Q: The target is an AbrB/MazE/SpoVT family DNA-binding domain-containing protein from Oceanobacillus: MKCETITLPNKRDQLTNTGIICKLNKRMTITIPKKIRKRLSLMAGDEVAISMIAKSNELIIRKVIEDTLDNKMIINEKGAIRIPIELRRFLSLENGDLFLLNLKDHGPFISLKKLSK

The starting nanobody, numbered sequentially along its chain, is: EVQLVESGGGLVQAGGSLRLFCAASGFTVSKNIMAWLRQAPGKRREWVALIEPSGSTHYADSVKDRFTISRDNAKNTVSLQMNSLKPEDTAIYFCARLRINEDALWGQGTQVTVSS

Co-folded model of the target and the binder:
């Protein structure tokens, strides 16, 4: 169970659909669009934390700011992040799966909601 | 010039049906991911339905089994059939072309109002 907790005083997290679709490729990576990488202050070589919300079939992605023992992945020069096998198994992810990208208010997070087949 | 123009919105009683249309120009709907989204007053935009080039369809849980997205490739249009309408379906409905890792192309929207 992963929590993207940097404690902030804001009590009203809300999701906004961006109209952006992300796709899981053959190498089990998802590319984060440049516009969104700028919002998250992500550069190639940075660490990202990837967690999930199983009930809603969502992946939660945030930049790692502090050392942690949580699952961390490296974003590459093309903005791609490999999805950990544990999350792929739990969400039954396959090559070609589509995700709707959502923004969370007042947090350095994005949400990728898997589209059901 | 690429454009999306929605039509078919209006006032309808709860339990009724309405069909929305989206006319596309400047690109081929069957080769693109097309979607309907909606925004109710004071609320954030949410997705409603999506159709892939393959013909595969996807729906938000709140509209599943009541709404049907389809397309007419000959007329280059996308439709949203809305059945069993509820007051909470009241919103401006937008047609969109979605592309992997790119900004969406949006229509200007069409108002749907469901009265109790």
């Amino acid at each position: 169970m992963k929590c993207e907790t940097i404690t902030l005083p804001n009590k009203r997290d809300q999701l906004t659909n961006t109209g952006i679709i992300c796709k899981l490729n053959k190498r089990m990576t998802i590319t984060i669009p440049k516009k969104i990488r700028k919002r998250l202050s992500l550069m190639a070589g940075d660490e990202v934390a990837i967690s999930m919300i199983a009930k809603s079939n969502e992946l939660i992605i945030r930049k790692v700011i502090e050392d942690t023992l949580d699952n961390k992945m490296i974003i590459n020069e093309k903005g791609a992040i490999r999805i950990p096998i544990e999350l792929r198994r739990f969400l039954s992810l396959e090559n070609g799966d589509l995700f709707l990208l959502n923004l969370k208010d007042h947090g350095p997070f994005i949400s990728l909601k898997k589209l059901s087949k | 010039e690429v454009q999306l123009v929605e039509s078919g919105g209006g006032l309808v009683q709860a339990g009724g049906s309405l069909r929305l249309f989206c006319a596309a120009s400047g690109f081929t709907v069957s080769k693109n991911i097309m979607a309907w989204l909606r925004q109710a007053p004071g609320k954030r935009r949410e997705w409603v339905a999506l159709i892939e080039p393959s013909g595969s369809t996807h729906y938000a849980d709140s509209v599943k089994d009541r709404f049907t997205i389809s397309r007419d490739n000959a007329k280059n249009t996308v439709s949203l059939q809305m059945n069993s309408l509820k007051p909470e379906d009241t919103a401006i409905y937008f047609c969109a072309r979605l592309r992997i890792n790119e900004d969406a192309l949006w229509g200007q929207g069409t108002q749907v109002t469901v009265s109790s």

A: All structures and binding effects here are computed from models, not measured.

Q: What happens with glutamate 52 to leucine, in CDR2, where the glutamate rests against target Leu98?

A: It is predicted to be strongly deleterious. The variant has no reliable pose, and the original contact does not explain why.

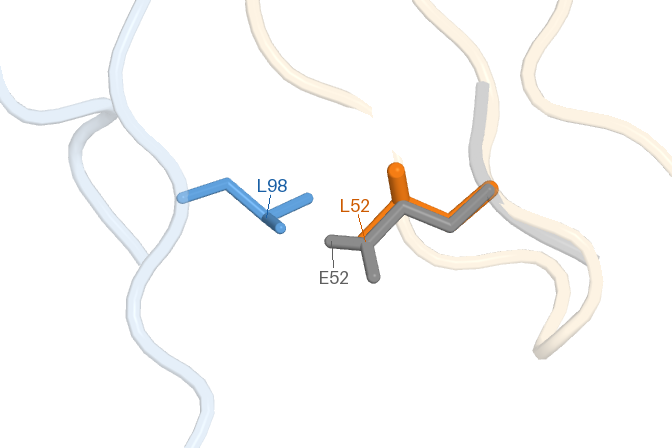
Glutamate 52 to leucine near target Leu98, overlaid on the baseline pose, with the old side chain gray, the new orange and the target blue. Dashes in these pictures mark polar contacts in a single prediction; the discussion ignores those that don't recur across predictions.

Q: Suppose that substitution comes with lysine 31 to serine in CDR1 and serine 56 to asparagine in CDR2, both lacking steady target contacts?

A: Binding is again predicted to be severely impaired. The pose stays uncertain, so the additions offer no rescue.

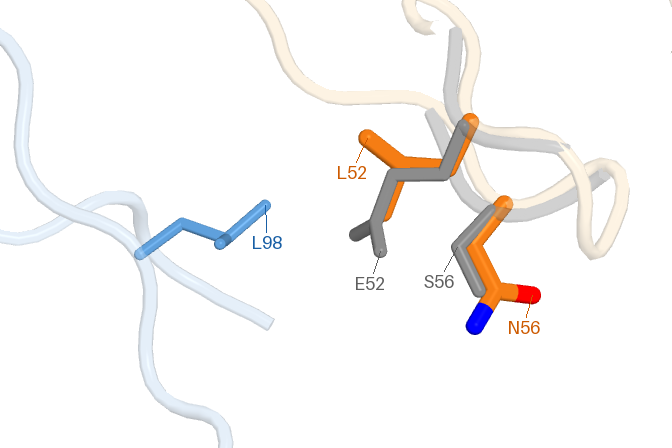
Glutamate 52 to leucine and serine 56 to asparagine, overlaid on the baseline pose, with target Leu98.

Q: What about glutamate 52 to methionine, with asparagine 101 to valine and alanine 104 to leucine in CDR3? Binder Asn101 touches target Pro33 and makes a backbone-to-backbone hydrogen bond with target Ile21; binder Ala104 meets target Gly19.

A: This variant is predicted to bind much more weakly. No dependable pose emerges, and blame cannot be assigned to one substitution.

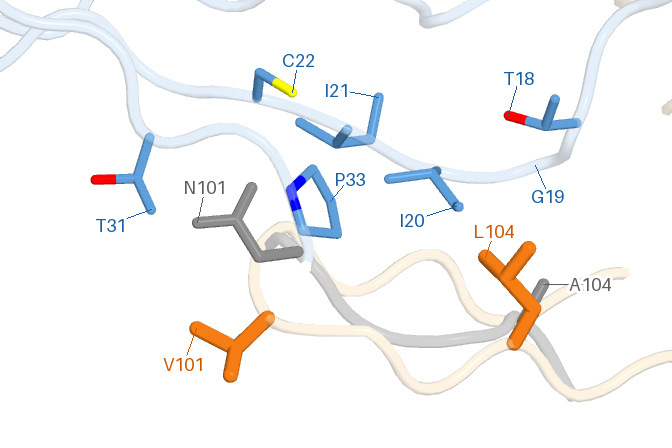
Asparagine 101 to valine and alanine 104 to leucine, overlaid on the baseline pose near target Gly19, Ile21 and Pro33.

Q: And alanine 104 to proline alone, against target Gly19?

A: It is predicted to be neutral, so the baseline stays. Proline keeps that contact, probably because it too is compact and nonpolar.

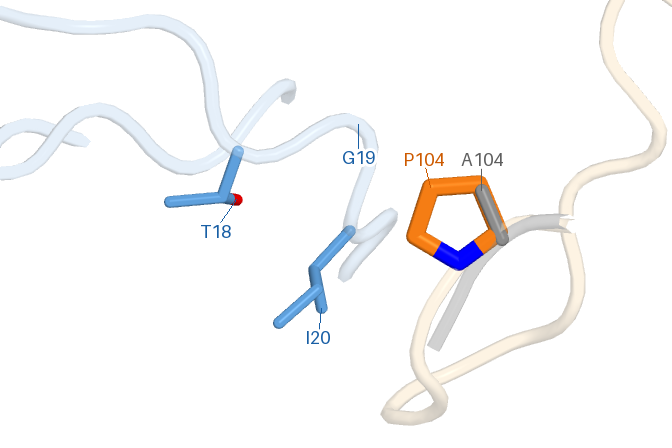
Alanine 104 to proline beside target Thr18, Gly19 and Ile20.

Q: How about isoleucine 33 to proline in CDR1, with arginine 99 to glutamine and asparagine 101 to aspartate in CDR3? The first two graze target Leu98 and Ile21, respectively; the asparagine bonds to that isoleucine's backbone.

A: The set is predicted to be very harmful, and no pose is trustworthy. Proline might distort the loop, or aspartate might put charge in nonpolar surroundings.

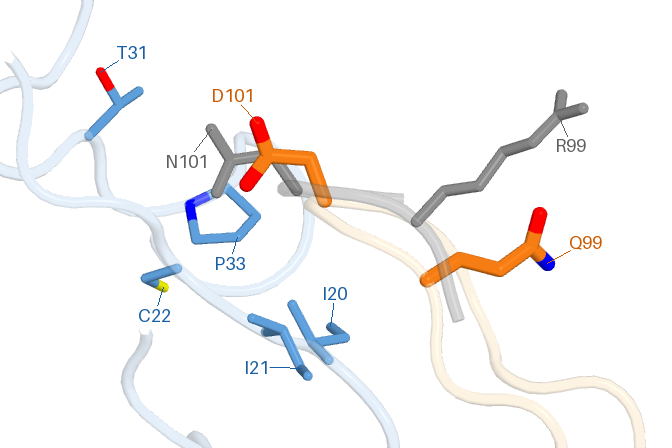
Asparagine 101 to aspartate and arginine 99 to glutamine, with target Ile21 and Pro33.

Q: Within CDR3, what about leucine 98 to glycine, arginine 99 to histidine and aspartate 103 to glutamate? The leucine covers target Gly19 and Ile21, the arginine brushes the latter, and the aspartate forms a salt bridge with target Lys35.

A: Together they are predicted to destabilize the complex. The pose is unresolved, though removing leucine's hydrophobic side chain plausibly contributes.

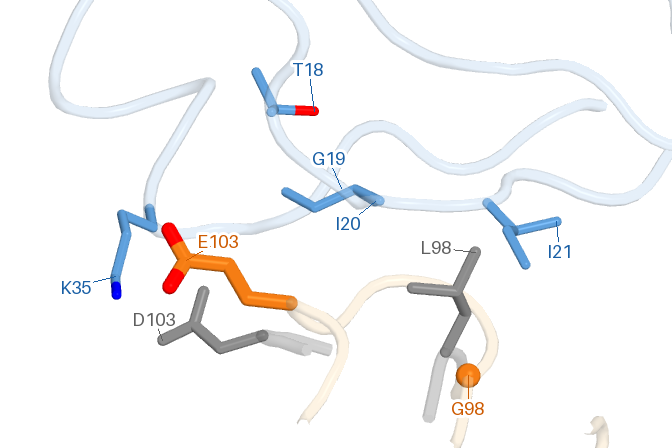
Aspartate 103 to glutamate and leucine 98 to glycine, with target Gly19, Ile21 and Lys35.

Q: What does alanine 104 to serine do at the contact with target Gly19?

A: It is predicted to impair binding. Serine hydrogen-bonds to the glycine's backbone, but the pose shifts, and binder Trp47, Glu52 and Trp106 lose contact with target Leu115, Leu98 and Gly19, respectively. The bond apparently cannot repay the lost packing.

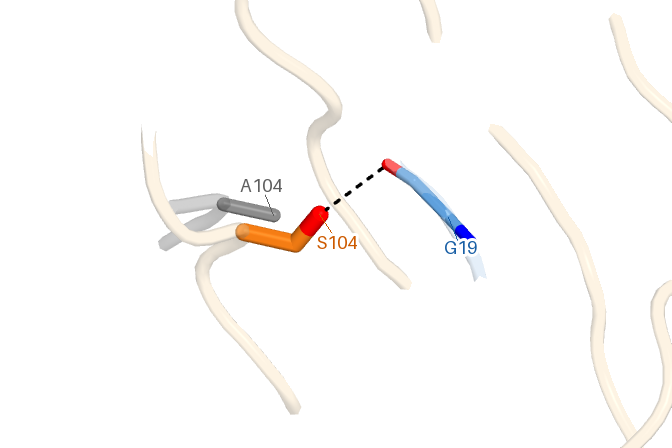
Alanine 104 to serine beside target Gly19.

Q: Consider leucine 50 to arginine in CDR2, with leucine 98 to isoleucine and isoleucine 100 to valine. These residues lie against target Leu115, Gly19 and Ile21, and Ile21 and Lys23, respectively.

A: Much weaker binding is predicted, without a credible pose. Arginine beside a target leucine seems a poor match, but the CDR3 changes could also matter.

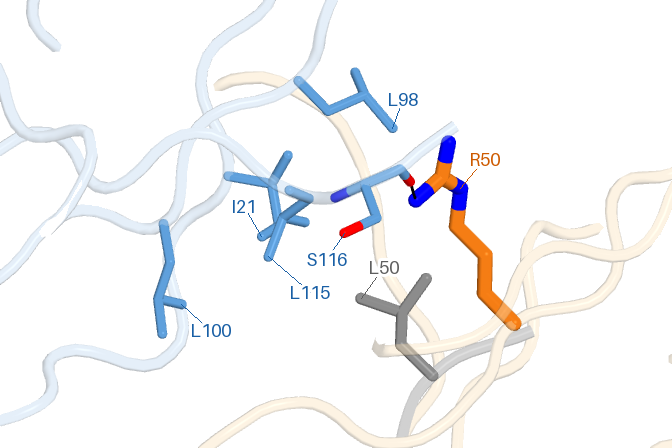
Leucine 50 to arginine, with target Leu98, Leu100 and Leu115.

Q: What about histidine 58 to asparagine in CDR2, arginine 99 to isoleucine and alanine 104 to proline? The histidine touches target Leu115 and Lys117 and hydrogen-bonds to the backbone of target Ser116. The arginine skims target Ile21, and the alanine meets target Gly19.

A: This combination is predicted to be beneficial and becomes the baseline. Binder Asn58 gives up the lysine contact, keeps the others and adds a hydrogen bond to target Ser116 itself, while binder Ile99 and Pro104 touch what their predecessors did. The small amide may suit the serine better, though this variant does not isolate it.

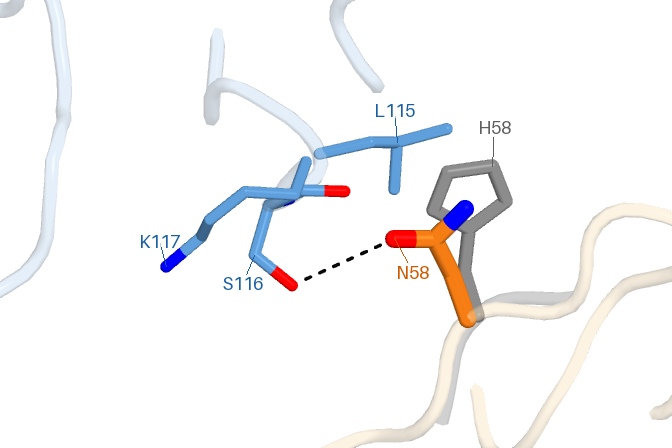
Histidine 58 to asparagine beside target Leu115, Ser116 and Lys117.

Q: From there, what of leucine 50 to valine, leucine 98 to isoleucine and isoleucine 99 to leucine? The first contacts target Leu115, the second target Gly19 and Ile21, and the third only grazes that isoleucine.

A: They are predicted to destabilize the complex greatly, leaving its geometry uncertain. All remain hydrophobic, so side-chain length and branching probably matter.

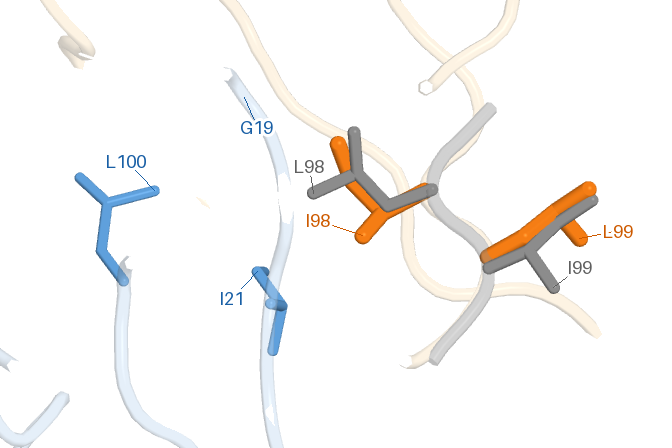
Leucine 98 to isoleucine and isoleucine 99 to leucine, with target Gly19, Ile21 and Leu100.

Q: And lysine 31 to serine alone, where the lysine has no lasting target contact?

A: It is predicted to be harmless but no gain, and is not kept. Serine also stays clear of the target, which likely explains the indifference.

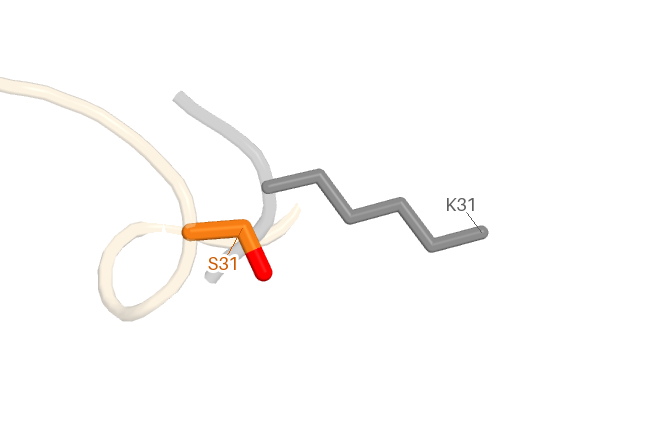
Lysine 31 to serine, with no target residue near enough to draw.

Q: What about leucine 98 to isoleucine, isoleucine 99 to leucine and isoleucine 100 to lysine? All three original residues reach target Ile21, the middle one faintly; the first also meets target Gly19, and the last target Lys23.

A: The predicted effect is highly deleterious, with no settled pose. The new lysine might repel target Lys23, although isoleucine at binder position 98 is a recurring suspect.

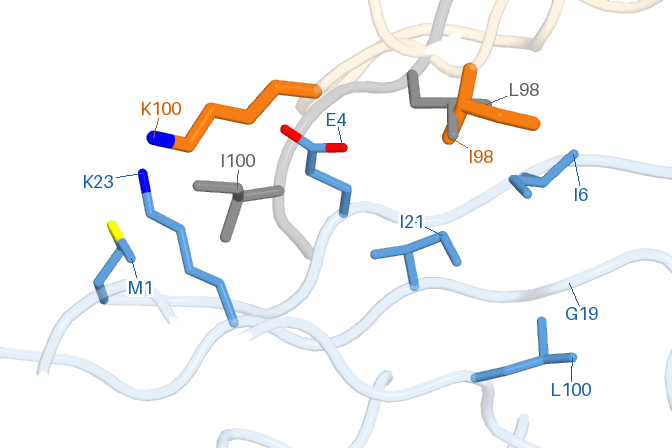
Isoleucine 100 to lysine and leucine 98 to isoleucine, with target Gly19, Ile21 and Lys23.

Q: What if isoleucine 99, just brushing target Ile21, returns to arginine?

A: That is predicted to be neutral, so isoleucine stays. Arginine makes the same faint contact, and binder Asp103 gains packing against target Lys35. With proline also neutral alone, binder Asn58 is the likeliest source of the earlier gain.

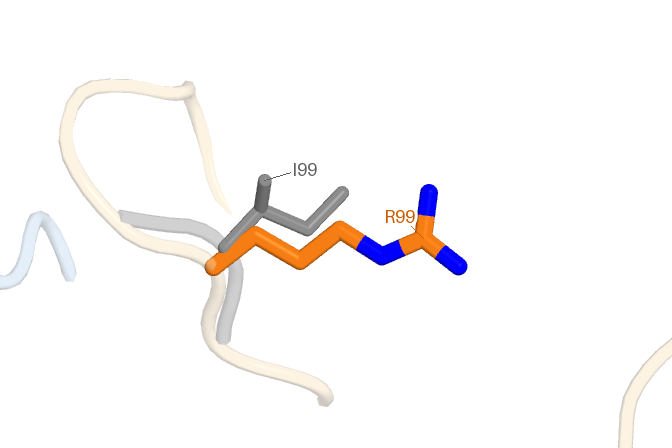
Isoleucine 99 to arginine, with no target residue near enough to draw.

Q: How does glutamate 52 to leucine fare on this baseline, where the glutamate still leans on target Leu98?

A: The variant is predicted to bind much more tightly and becomes the baseline. The pose shifts, with the leucine lightly touching target Leu98, Leu115, Ser116 and Lys117. In the binder's framework, Arg44 trades target Gln14 and Thr16 for Asn17, Arg45 gains a backbone hydrogen bond to that asparagine, and Trp47 moves from target Leu115 to Lys113.

Removing a charge near target leucines may help. Since the same substitution is predicted to harm the starting design, the benefit seems to depend on the changes at binder positions 58, 99 or 104.

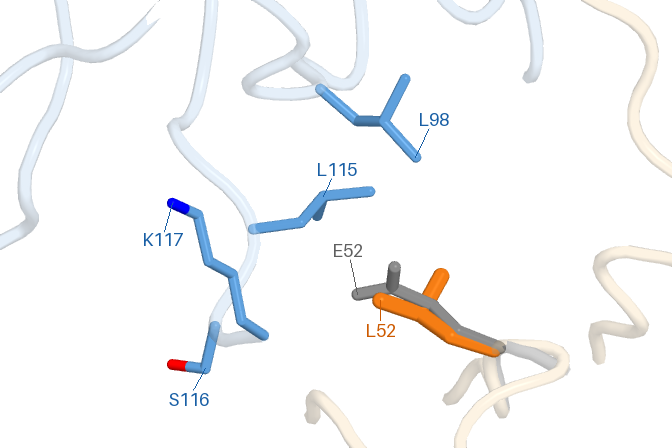
Glutamate 52 to leucine near target Leu98, Leu115, Ser116 and Lys117, with the old binder overlaid on the new pose.

Q: What about isoleucine 33 to leucine, where the isoleucine now sits against target Ile21?

A: It is predicted to be harmful. Leucine keeps the same partner, so the contacts offer no explanation.

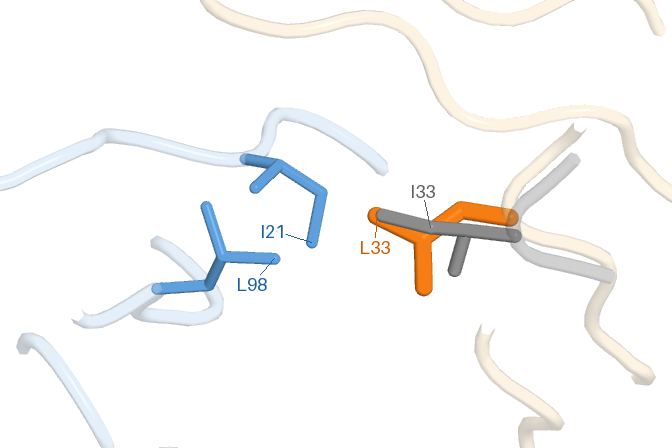
Isoleucine 33 to leucine, with target Ile21 and Leu98.

Q: And proline 104 to isoleucine, at target Gly19?

A: A large impairment of binding is predicted. Isoleucine keeps that contact and reaches target Leu15, but binder Arg45 loses its backbone bond to target Asn17. The extra bulk may crowd this stretch of the target.

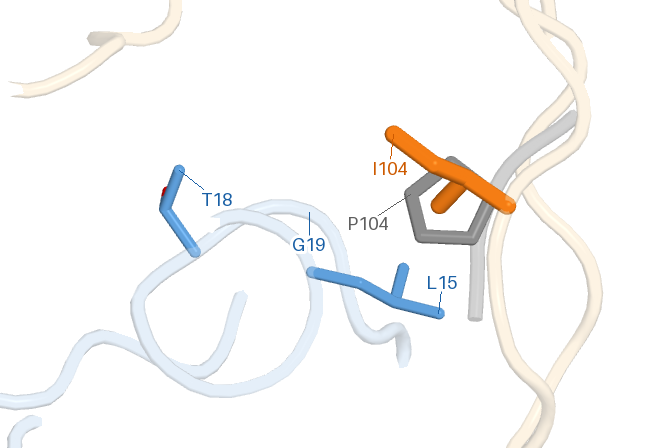
Proline 104 to isoleucine beside target Leu15, Thr18 and Gly19.

Q: What follows from asparagine 58 to histidine, isoleucine 99 to arginine and aspartate 103 to proline? The asparagine engages target Leu115 and Ser116, the isoleucine grazes target Ile21, and the aspartate pairs with target Lys35.

A: The complex is predicted to be strongly destabilized, and its pose is unclear. Proline cannot form the salt bridge, and losing the asparagine may add to the cost.

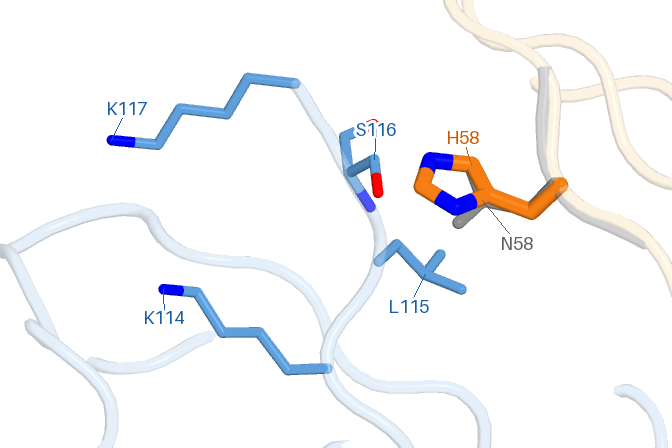
Asparagine 58 to histidine, overlaid on the baseline pose near target Leu115, Ser116 and Lys117.

Q: How about proline 104 to arginine, again at target Gly19?

A: Weaker binding is predicted. Arginine keeps that contact and hydrogen-bonds to the backbones of target Leu15 and Thr18, while binder Ile100 gains contact with target Leu98. These additions do not explain the loss; burying a large, charged side chain might.

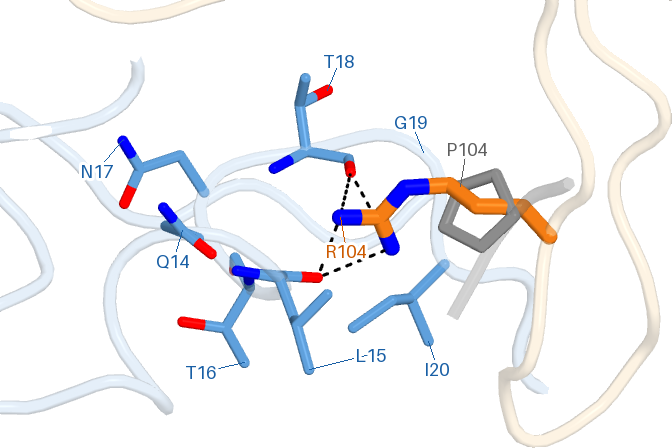
Proline 104 to arginine beside target Leu15, Thr18 and Gly19.

Q: Which design is best overall?

A: It combines glutamate 52 to leucine, histidine 58 to asparagine, arginine 99 to isoleucine and alanine 104 to proline. It has a confidently modelled interface and is predicted to bind much more tightly than the start: EVQLVESGGGLVQAGGSLRLFCAASGFTVSKNIMAWLRQAPGKRREWVALILPSGSTNYADSVKDRFTISRDNAKNTVSLQMNSLKPEDTAIYFCARLIINEDPLWGQGTQVTVSS

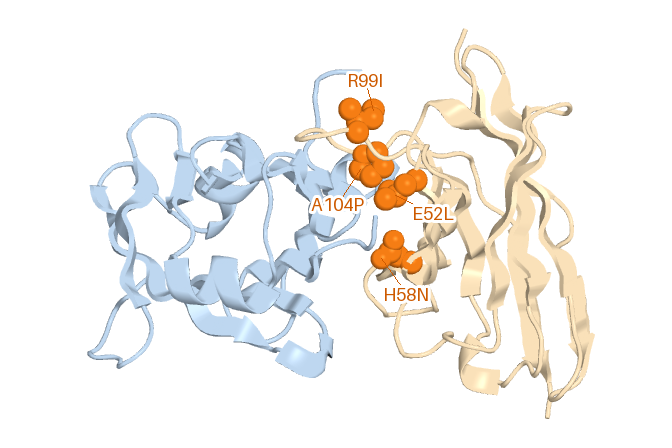
The final complex, with the target pale blue, the binder pale orange and the substituted side chains as orange spheres.

Q: What does this target want from a binder?

A: The predictions favor hydrophobic cover for the target strand bearing Gly19 and Ile21, supplied by binder Ile33, Leu98 and Ile100, with backbone pairing from binder Asn101. Binder Asp103 provides an acidic partner for target Lys35, and position 104 suits compact, nonpolar alanine or proline.

Around target Leu115 and Ser116, they favor binder Leu50, a small hydrogen-bonding Asn58 and, in this setting, Leu52. The binder's framework contributes too: Trp47 meets target Leu100 and Lys113, Arg45 bonds to target Asn17, and Arg44 pairs with target Asp105 despite lying near the like-charged target Arg39.

Binder positions 31 and 99 appear more forgiving. The predictions disfavor polar or bulky residues at binder position 104, leucine at 33, and combined substitutions that disturb the hydrophobic contacts or the salt bridge to target Lys35.